# Substitutions in a minibinder against a hemerythrin domain protein

The starting design was a 92-residue minibinder whose first two helices lay against a mostly helical surface of the target, a hemerythrin HHE cation binding domain-containing protein from Rhodanobacteraceae. All structures and binding effects described here were predicted by computation, not measured in a laboratory.

Target sequence: MSETIFEALRESHATQRSLVRKLQRSEPGPHRVELFTALRIELAAHEAAEERYLYVPMLMDDRGLHSSRDALADHHKMDDLIEEMQTRNHAGRSWTANLAKLSEELHDHLREEEKIFFQLAGKILTAPQKTGLAKKYRKDFAAHEKRLRAE

Starting design: MEEEDKIELKAILAKILIDLPDEEAEKILRGVREGKPDSFEDFISLVFQNIAEAPADDEDEVKELAKELADAIAENFPELADVARDAAEESQ

A model of the two together, with the target as the first chain:
């Protein structure tokens, strides 16, 4: 059976939730830096591929417009938080406060996306689109992740 | 223009439109959907025309939107930088 775009996206969502949870429980030090790097790369690769292979198709349907634009705004907000958190001081109060904001924003975004947006996309996308988009998402995610890890 | 390039240009456009009201963003996106551009030049011309024709309360807002789009296209497609920036200037 062929994988759908929703199954592919849920795998990354699970990784994101796991990384944020571990990060919130971490102590300052090299391990926290490793966790934040892993989250940053996972989120960046996921967002780029998701925008191209889910949000763009959905934006081109009037029924998907509002939800897609809301999801894009969430990505932008999380990107801003990540950018602010890319400092040497992963132990500072400002960093910790931003981590709490990122965690809240991420969990709200993933919950709304999985509960509402995926259901809407399931009605708008055809079965061939769901499996075809999964393959494109996987290819794009893997290429982007590899590039980010090599930086 | 390859299909992956069309997708990237649409993603760039959608990000630029984040702060517009849904009705205004829909008009611009519908213009691209209906125009079905099949080259970089056609895409750029069509998009900047739709931005220039969008109902906006403030001419400076339209000008800033066009500039932001041109800069984003130039960043992601450097070979189109002159074409995109020229289109943005002519839409004003």
């Amino acid at each position: 059976m062929s994988e759908t775009i929703f199954e592919a996206l849920r795998e990354s969502h699970a990784t994101q939730r796991s990384l944020v949870r571990k990060l919130q429980r971490s102590e300052p030090g090299p391990h926290r830096v490793e966790l934040f790097t892993a989250l940053r790369i996972e989120l960046a690769a996921h967002e780029a591929a998701e925008e191209r292979y889910l949000y763009v198709p959905m934006l081109m349907d009037d029924r998907g417009l509002h939800s897609s634009r809301d999801a894009l705004a969430d990505h932008h907000k999380m990107d801003d938080l990540i950018e602010e958190m890319q400092t040497r001081n992963h132990a500072g109060r400002s960093w910790t406060a931003n981590l709490a904001k990122l965690s809240e924003e991420l969990h709200d975004h993933l919950r709304e996306e999985e509960k509402i947006f995926f259901q809407l996309a399931g009605k708008i996308l055809t079965a061939p689109q769901k499996t075809g988009l999964a393959k494109k998402y996987r290819k794009d995610f893997a290429a982007h992740e590899k590039r980010l890890r090599a930086e | 223009m390859e299909e992956e390039d069309k997708i990237e240009l649409k993603a760039i456009l959608a990000k630029i439109l984040i702060d517009l009201p849904d009705e205004e963003a829909e008009k611009i996106l519908r213009g691209v959907r209906e125009g079905k551009p099949d080259s970089f030049e056609d895409f750029i011309s069509l998009v900047f025309q739709n931005i220039a024709e969008a109902p906006a309360d403030d001419e400076d807002e339209v000008k800033e939107l066009a500039k932001e789009l041109a800069d984003a296209i130039a960043e992601n497609f450097p070979e189109l930088a002159d074409v995109a920036r020229d289109a943005a200037e002519e839409s004003q």

Binder helix 1 ran across target V56 and L72 and formed salt bridges with target E51 and R52. The following loop and the start of helix 2 cradled target R69, while binder R33 reached target M60 and D62.

## I18→L

Binder I18, in helix 1, rested against target L72, A73 and H76, and its backbone hydrogen-bonded to R69. Leucine was predicted to be tolerated but was not adopted. It touched target R69, L72 and A73, losing H76 and the hydrogen bond. Similar nonpolar bulk probably made it an adequate stand-in.

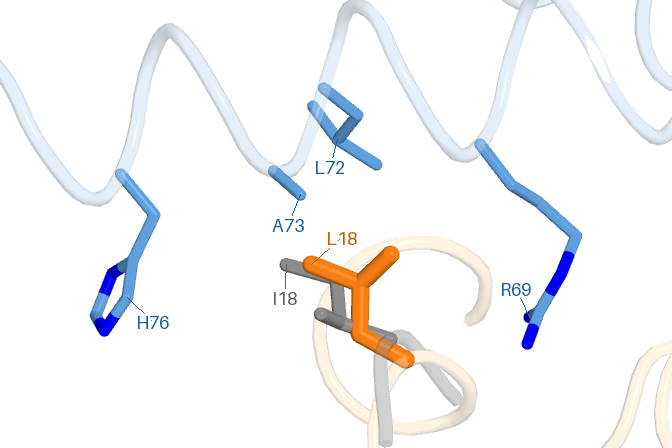
I18→L beside target R69, L72, A73 and H76, with the old side chain gray, the new one orange and target residues blue. The close-ups each come from a single predicted structure, whose polar contacts are dashed; the text counts only contacts that most of the models share.

## P21→I

In the loop, binder P21 only grazed target R69. The substitution was predicted to be severely damaging. The mutant could not be placed reliably on the target, perhaps because proline's rigidity had shaped the turn around R69.

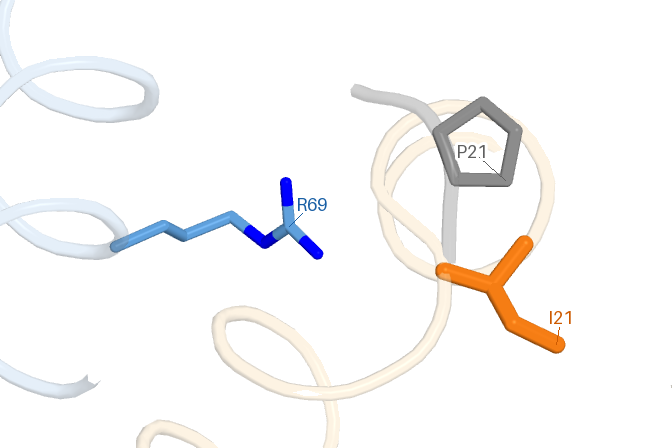
P21→I near target R69, with the mutant laid onto the earlier pose.

## A14→R

Binder A14, in helix 1, lightly brushed target L59 and L72. Predictions marked arginine as very damaging. It formed salt bridges with target E51 and D79 and touched H75, but the pose shifted. Binder P37 and F40 gained contacts while I7 and E8 lost their hold on target R52, and I7 on Y53 too. The original pose probably lacked room for arginine.

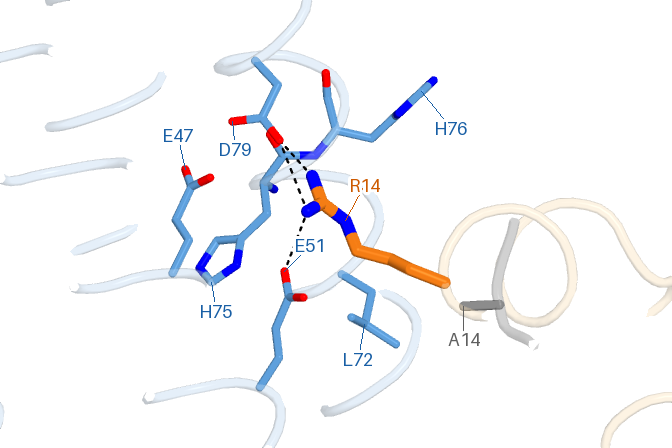
A14→R with target E47, E51, L72, H75, H76 and D79, the old binder laid onto the new pose.

## L17→R

The backbone of binder L17, in helix 1, hydrogen-bonded to target R69. Arginine here was predicted to be highly damaging. No dependable pose emerged, possibly because the added positive charge repelled R69 or the leucine had supported the binder's fold.

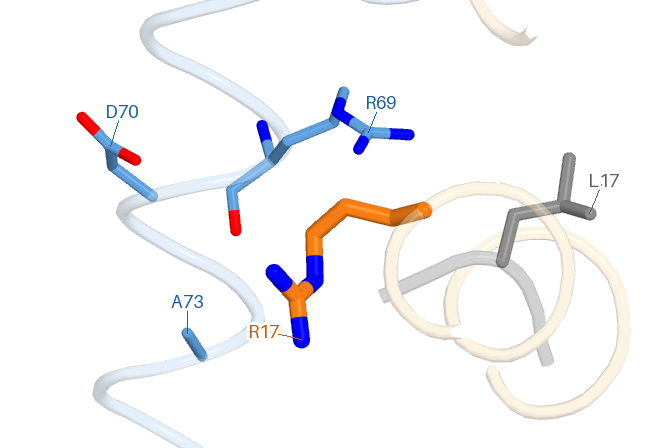
L17→R near target R69, D70 and A73.

## L20→G

Binder loop residue L20 also offered a backbone hydrogen bond to target R69. The computed effect of glycine was severely damaging, and the mutant's placement was uncertain. Glycine retains the backbone carbonyl, so the likelier problem was a loop too flexible to present it.

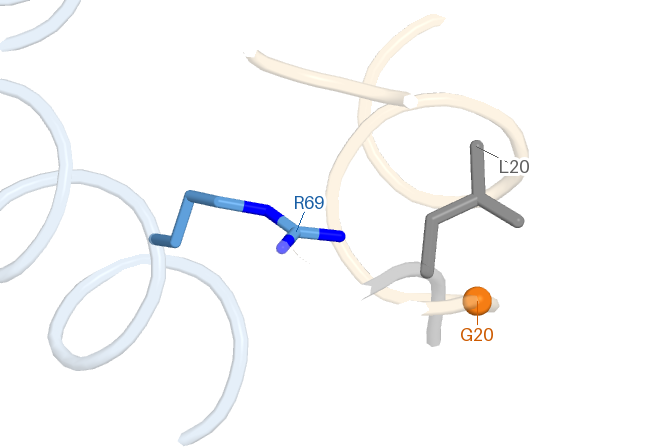
L20→G beside target R69.

## I7→M

Binder I7, in helix 1, lay against target R52 and Y53. Methionine was predicted to be damaging, leaving the starting design as the running best. It kept those neighbors and added target V56 and P57, so the contacts do not explain the decline.

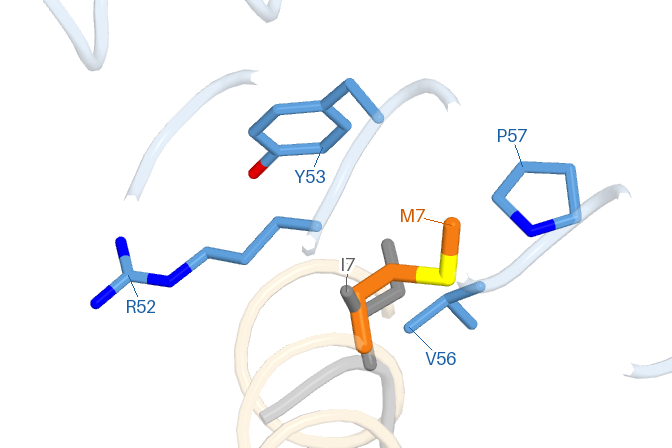
I7→M with target R52, Y53, V56 and P57.

## K10→L

Binder K10, in helix 1, leaned on target V56 and M60. Leucine was predicted to be advantageous, and this mutant became the running best. L10 kept firm contact only with V56, and binder I7 left target Y53. The gain may have come from removing a charge beside a nonpolar patch.

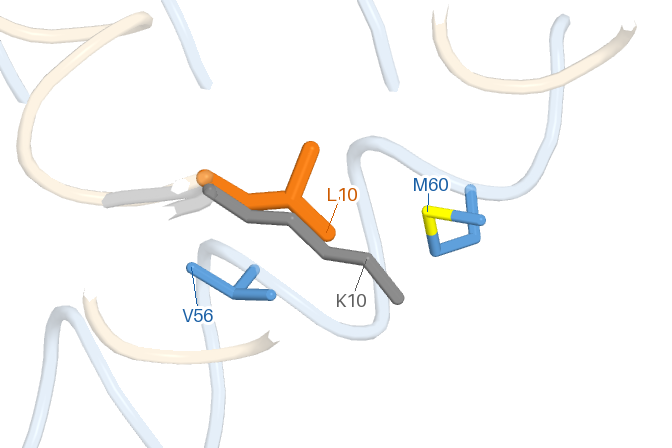
K10→L beside target V56 and M60.

## A11→L

Next along helix 1, binder A11 scarcely reached target V56. The substitution was advantageous in the predictions and joined L10 in the running best. L11 settled against target E51 and V56, probably filling space that alanine had left open.

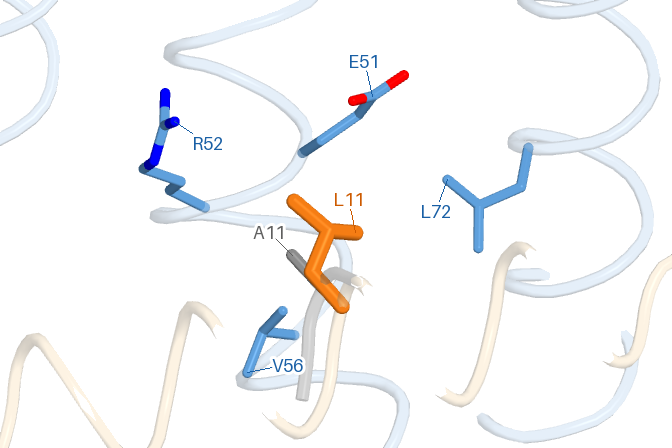
A11→L among target E51, R52, V56 and L72.

## E26→L

In the running best, binder E26 of helix 2 touched target L65, H66 and R69 and hydrogen-bonded to H66. Leucine was predicted to be damaging and was dropped. It contacted only L65, so losing the polar interaction was a plausible cause. Other contacts also rearranged, including loss of the hydrogen bond from binder E4 to target Y53.

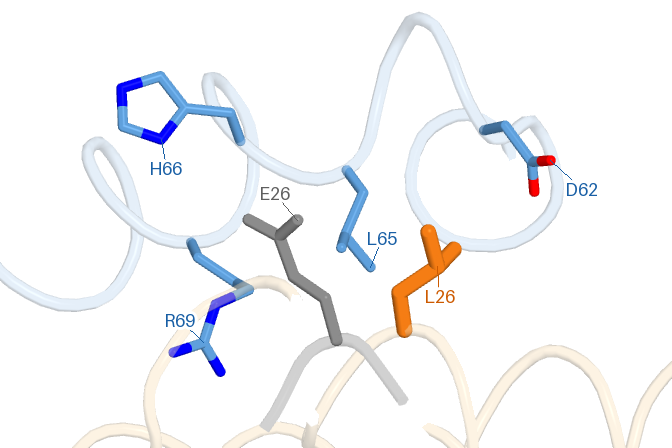
E26→L with target D62, L65, H66 and R69.

## I18→L alongside L10 and L11

Binder I18 still sat against target L72, A73 and H76. Leucine was again predicted to be tolerated, without displacing the running best. It exchanged contact with H76 for R69, apparently an even trade.

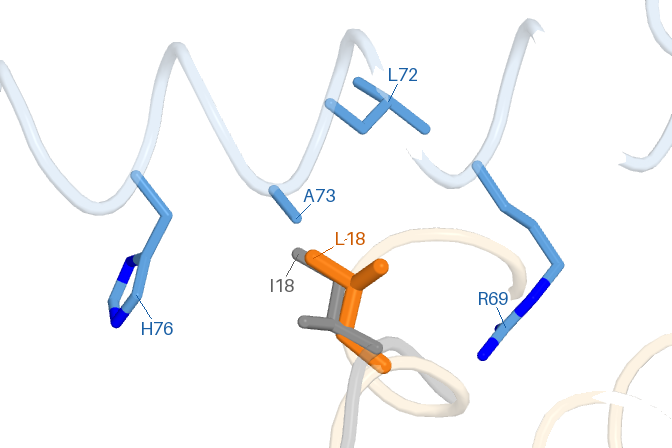
I18→L near target R69, L72, A73 and H76.

## K6→R

Binder K6, in helix 1, had no consistent contact with the target. The predicted effect of arginine was neutral, and lysine stayed. R6 likewise found no partner and preserved the charge, which probably explains the indifference.

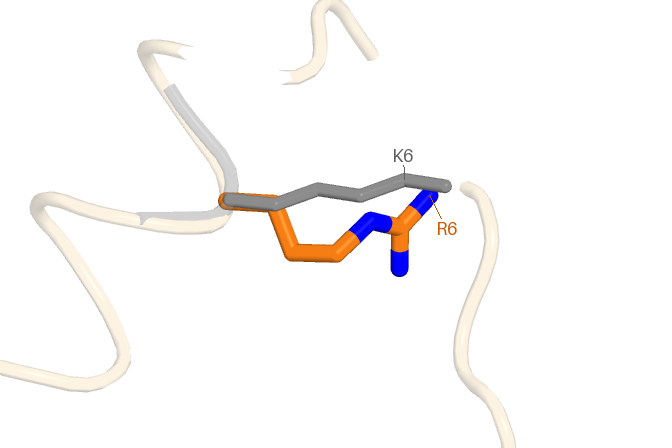
K6→R, with no target residue close enough to draw.

## Q49→S

Binder Q49, in helix 3, made no lasting target contact. Serine was predicted to be tolerated but was not carried forward. It did not engage the target either, suggesting that this position contributed little to the interface.

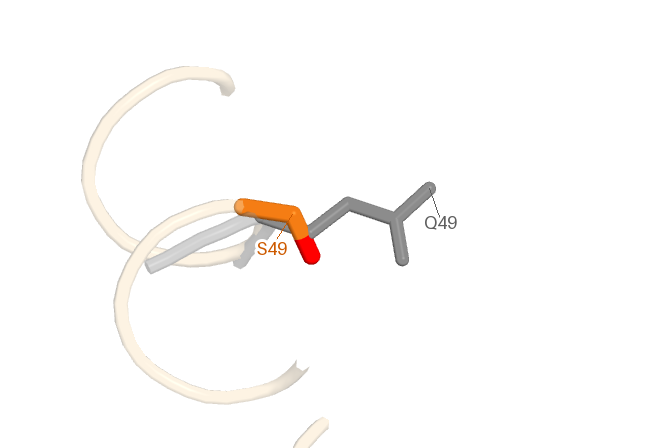
Q49→S, with no target residue within drawing range.

## R30→K

Binder R30, in helix 2, lay against target L65. Predictions showed essentially no change with lysine, so arginine remained. K30 kept the contact, presumably because either side chain can lay its hydrocarbon stem against a leucine.

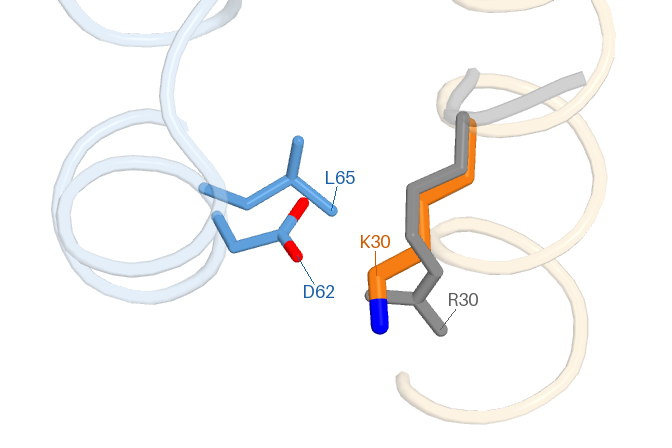
R30→K beside target D62 and L65.

## L10→V

In the running best, binder L10 only skimmed target V56 and M60. Valine was predicted to be tolerated and was not retained. It nestled against V56, while binder D22 gained contact with target H66. A smaller nonpolar residue apparently sufficed.

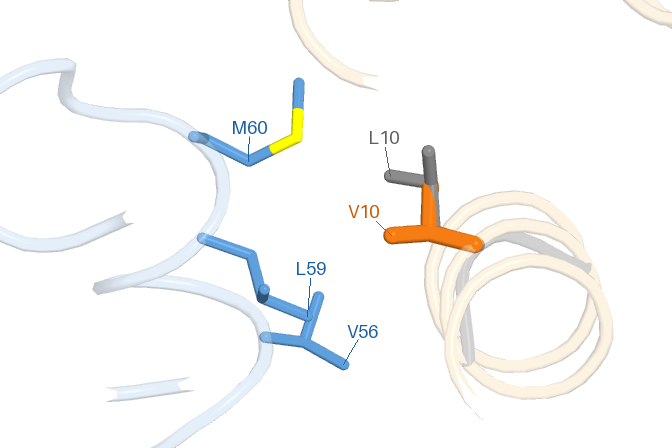
L10→V with target V56, L59 and M60.

## L10→I

Binder L10, with its glancing contacts to target V56 and M60, was next changed to isoleucine. The computed outcome was neutral, and leucine stayed. I10 met both residues more firmly without benefit, suggesting that nonpolar character mattered more here than exact shape.

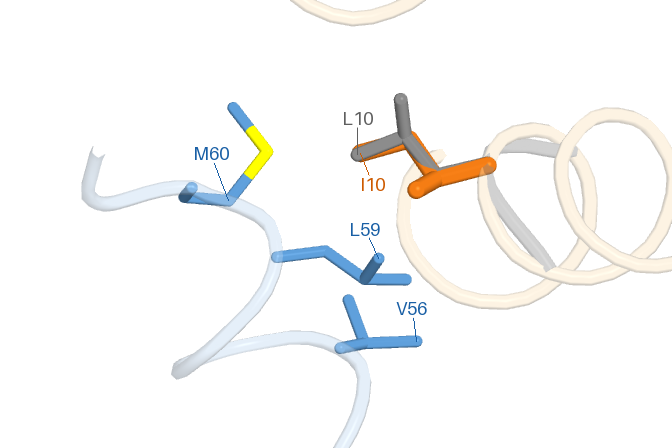
L10→I with target V56, L59 and M60.

## A25→I

Binder A25, in helix 2, sat against target R69. Isoleucine was predicted to be severely damaging and was discarded. It still touched R69, but binder I18 lost target L72 and A73 while regaining its backbone hydrogen bond to R69. The extra bulk probably disturbed the fit around that arginine.

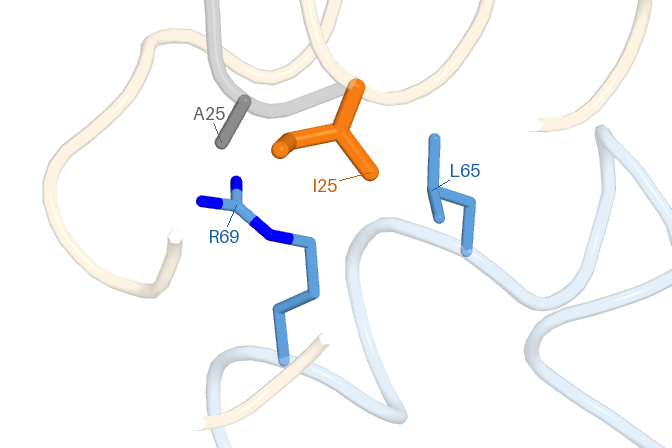
A25→I beside target L65 and R69.

## The final design

The overall best carried K10→L and A11→L. Together they were predicted to be strongly advantageous over the start, and the interface was modelled with confidence.

Final sequence: MEEEDKIELLLILAKILIDLPDEEAEKILRGVREGKPDSFEDFISLVFQNIAEAPADDEDEVKELAKELADAIAENFPELADVARDAAEESQ

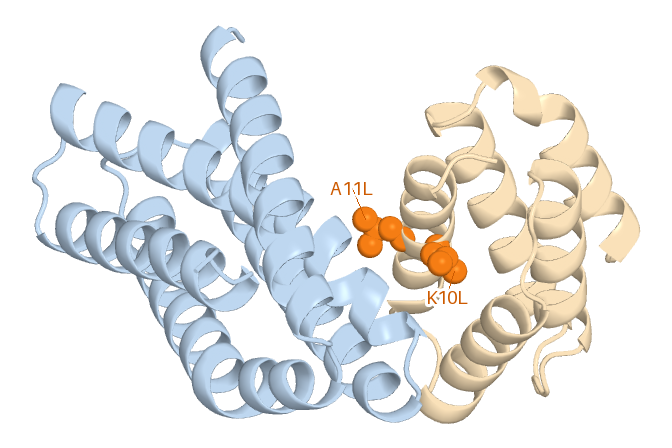
The final complex, target pale blue and binder pale orange, with the K10→L and A11→L side chains as orange spheres.

## What this target wants from a binder

The predictions favored nonpolar side chains facing target V56: leucine at binder position 11, and leucine, valine or isoleucine at 10. Isoleucine or leucine suited position 18, against target L72 and A73.

They also favored preserving the cradle around target R69, built from the backbones of binder L17 and L20, the P21 turn, a salt bridge from D22 and a small A25. Binder E26 supplied a hydrogen bond to target H66 nearby. Salt bridges from binder E8, K15 and R33 to target R52, E51 and D62, respectively, were present in both the starting and final designs but were never tested by substitution.

Binder positions 6, 30 and 49 accepted the polar replacements tried. The predictions argued against arginine at 14 or 17, glycine at 20, isoleucine at 21 or 25 and, less strongly, methionine at 7 or leucine at 26.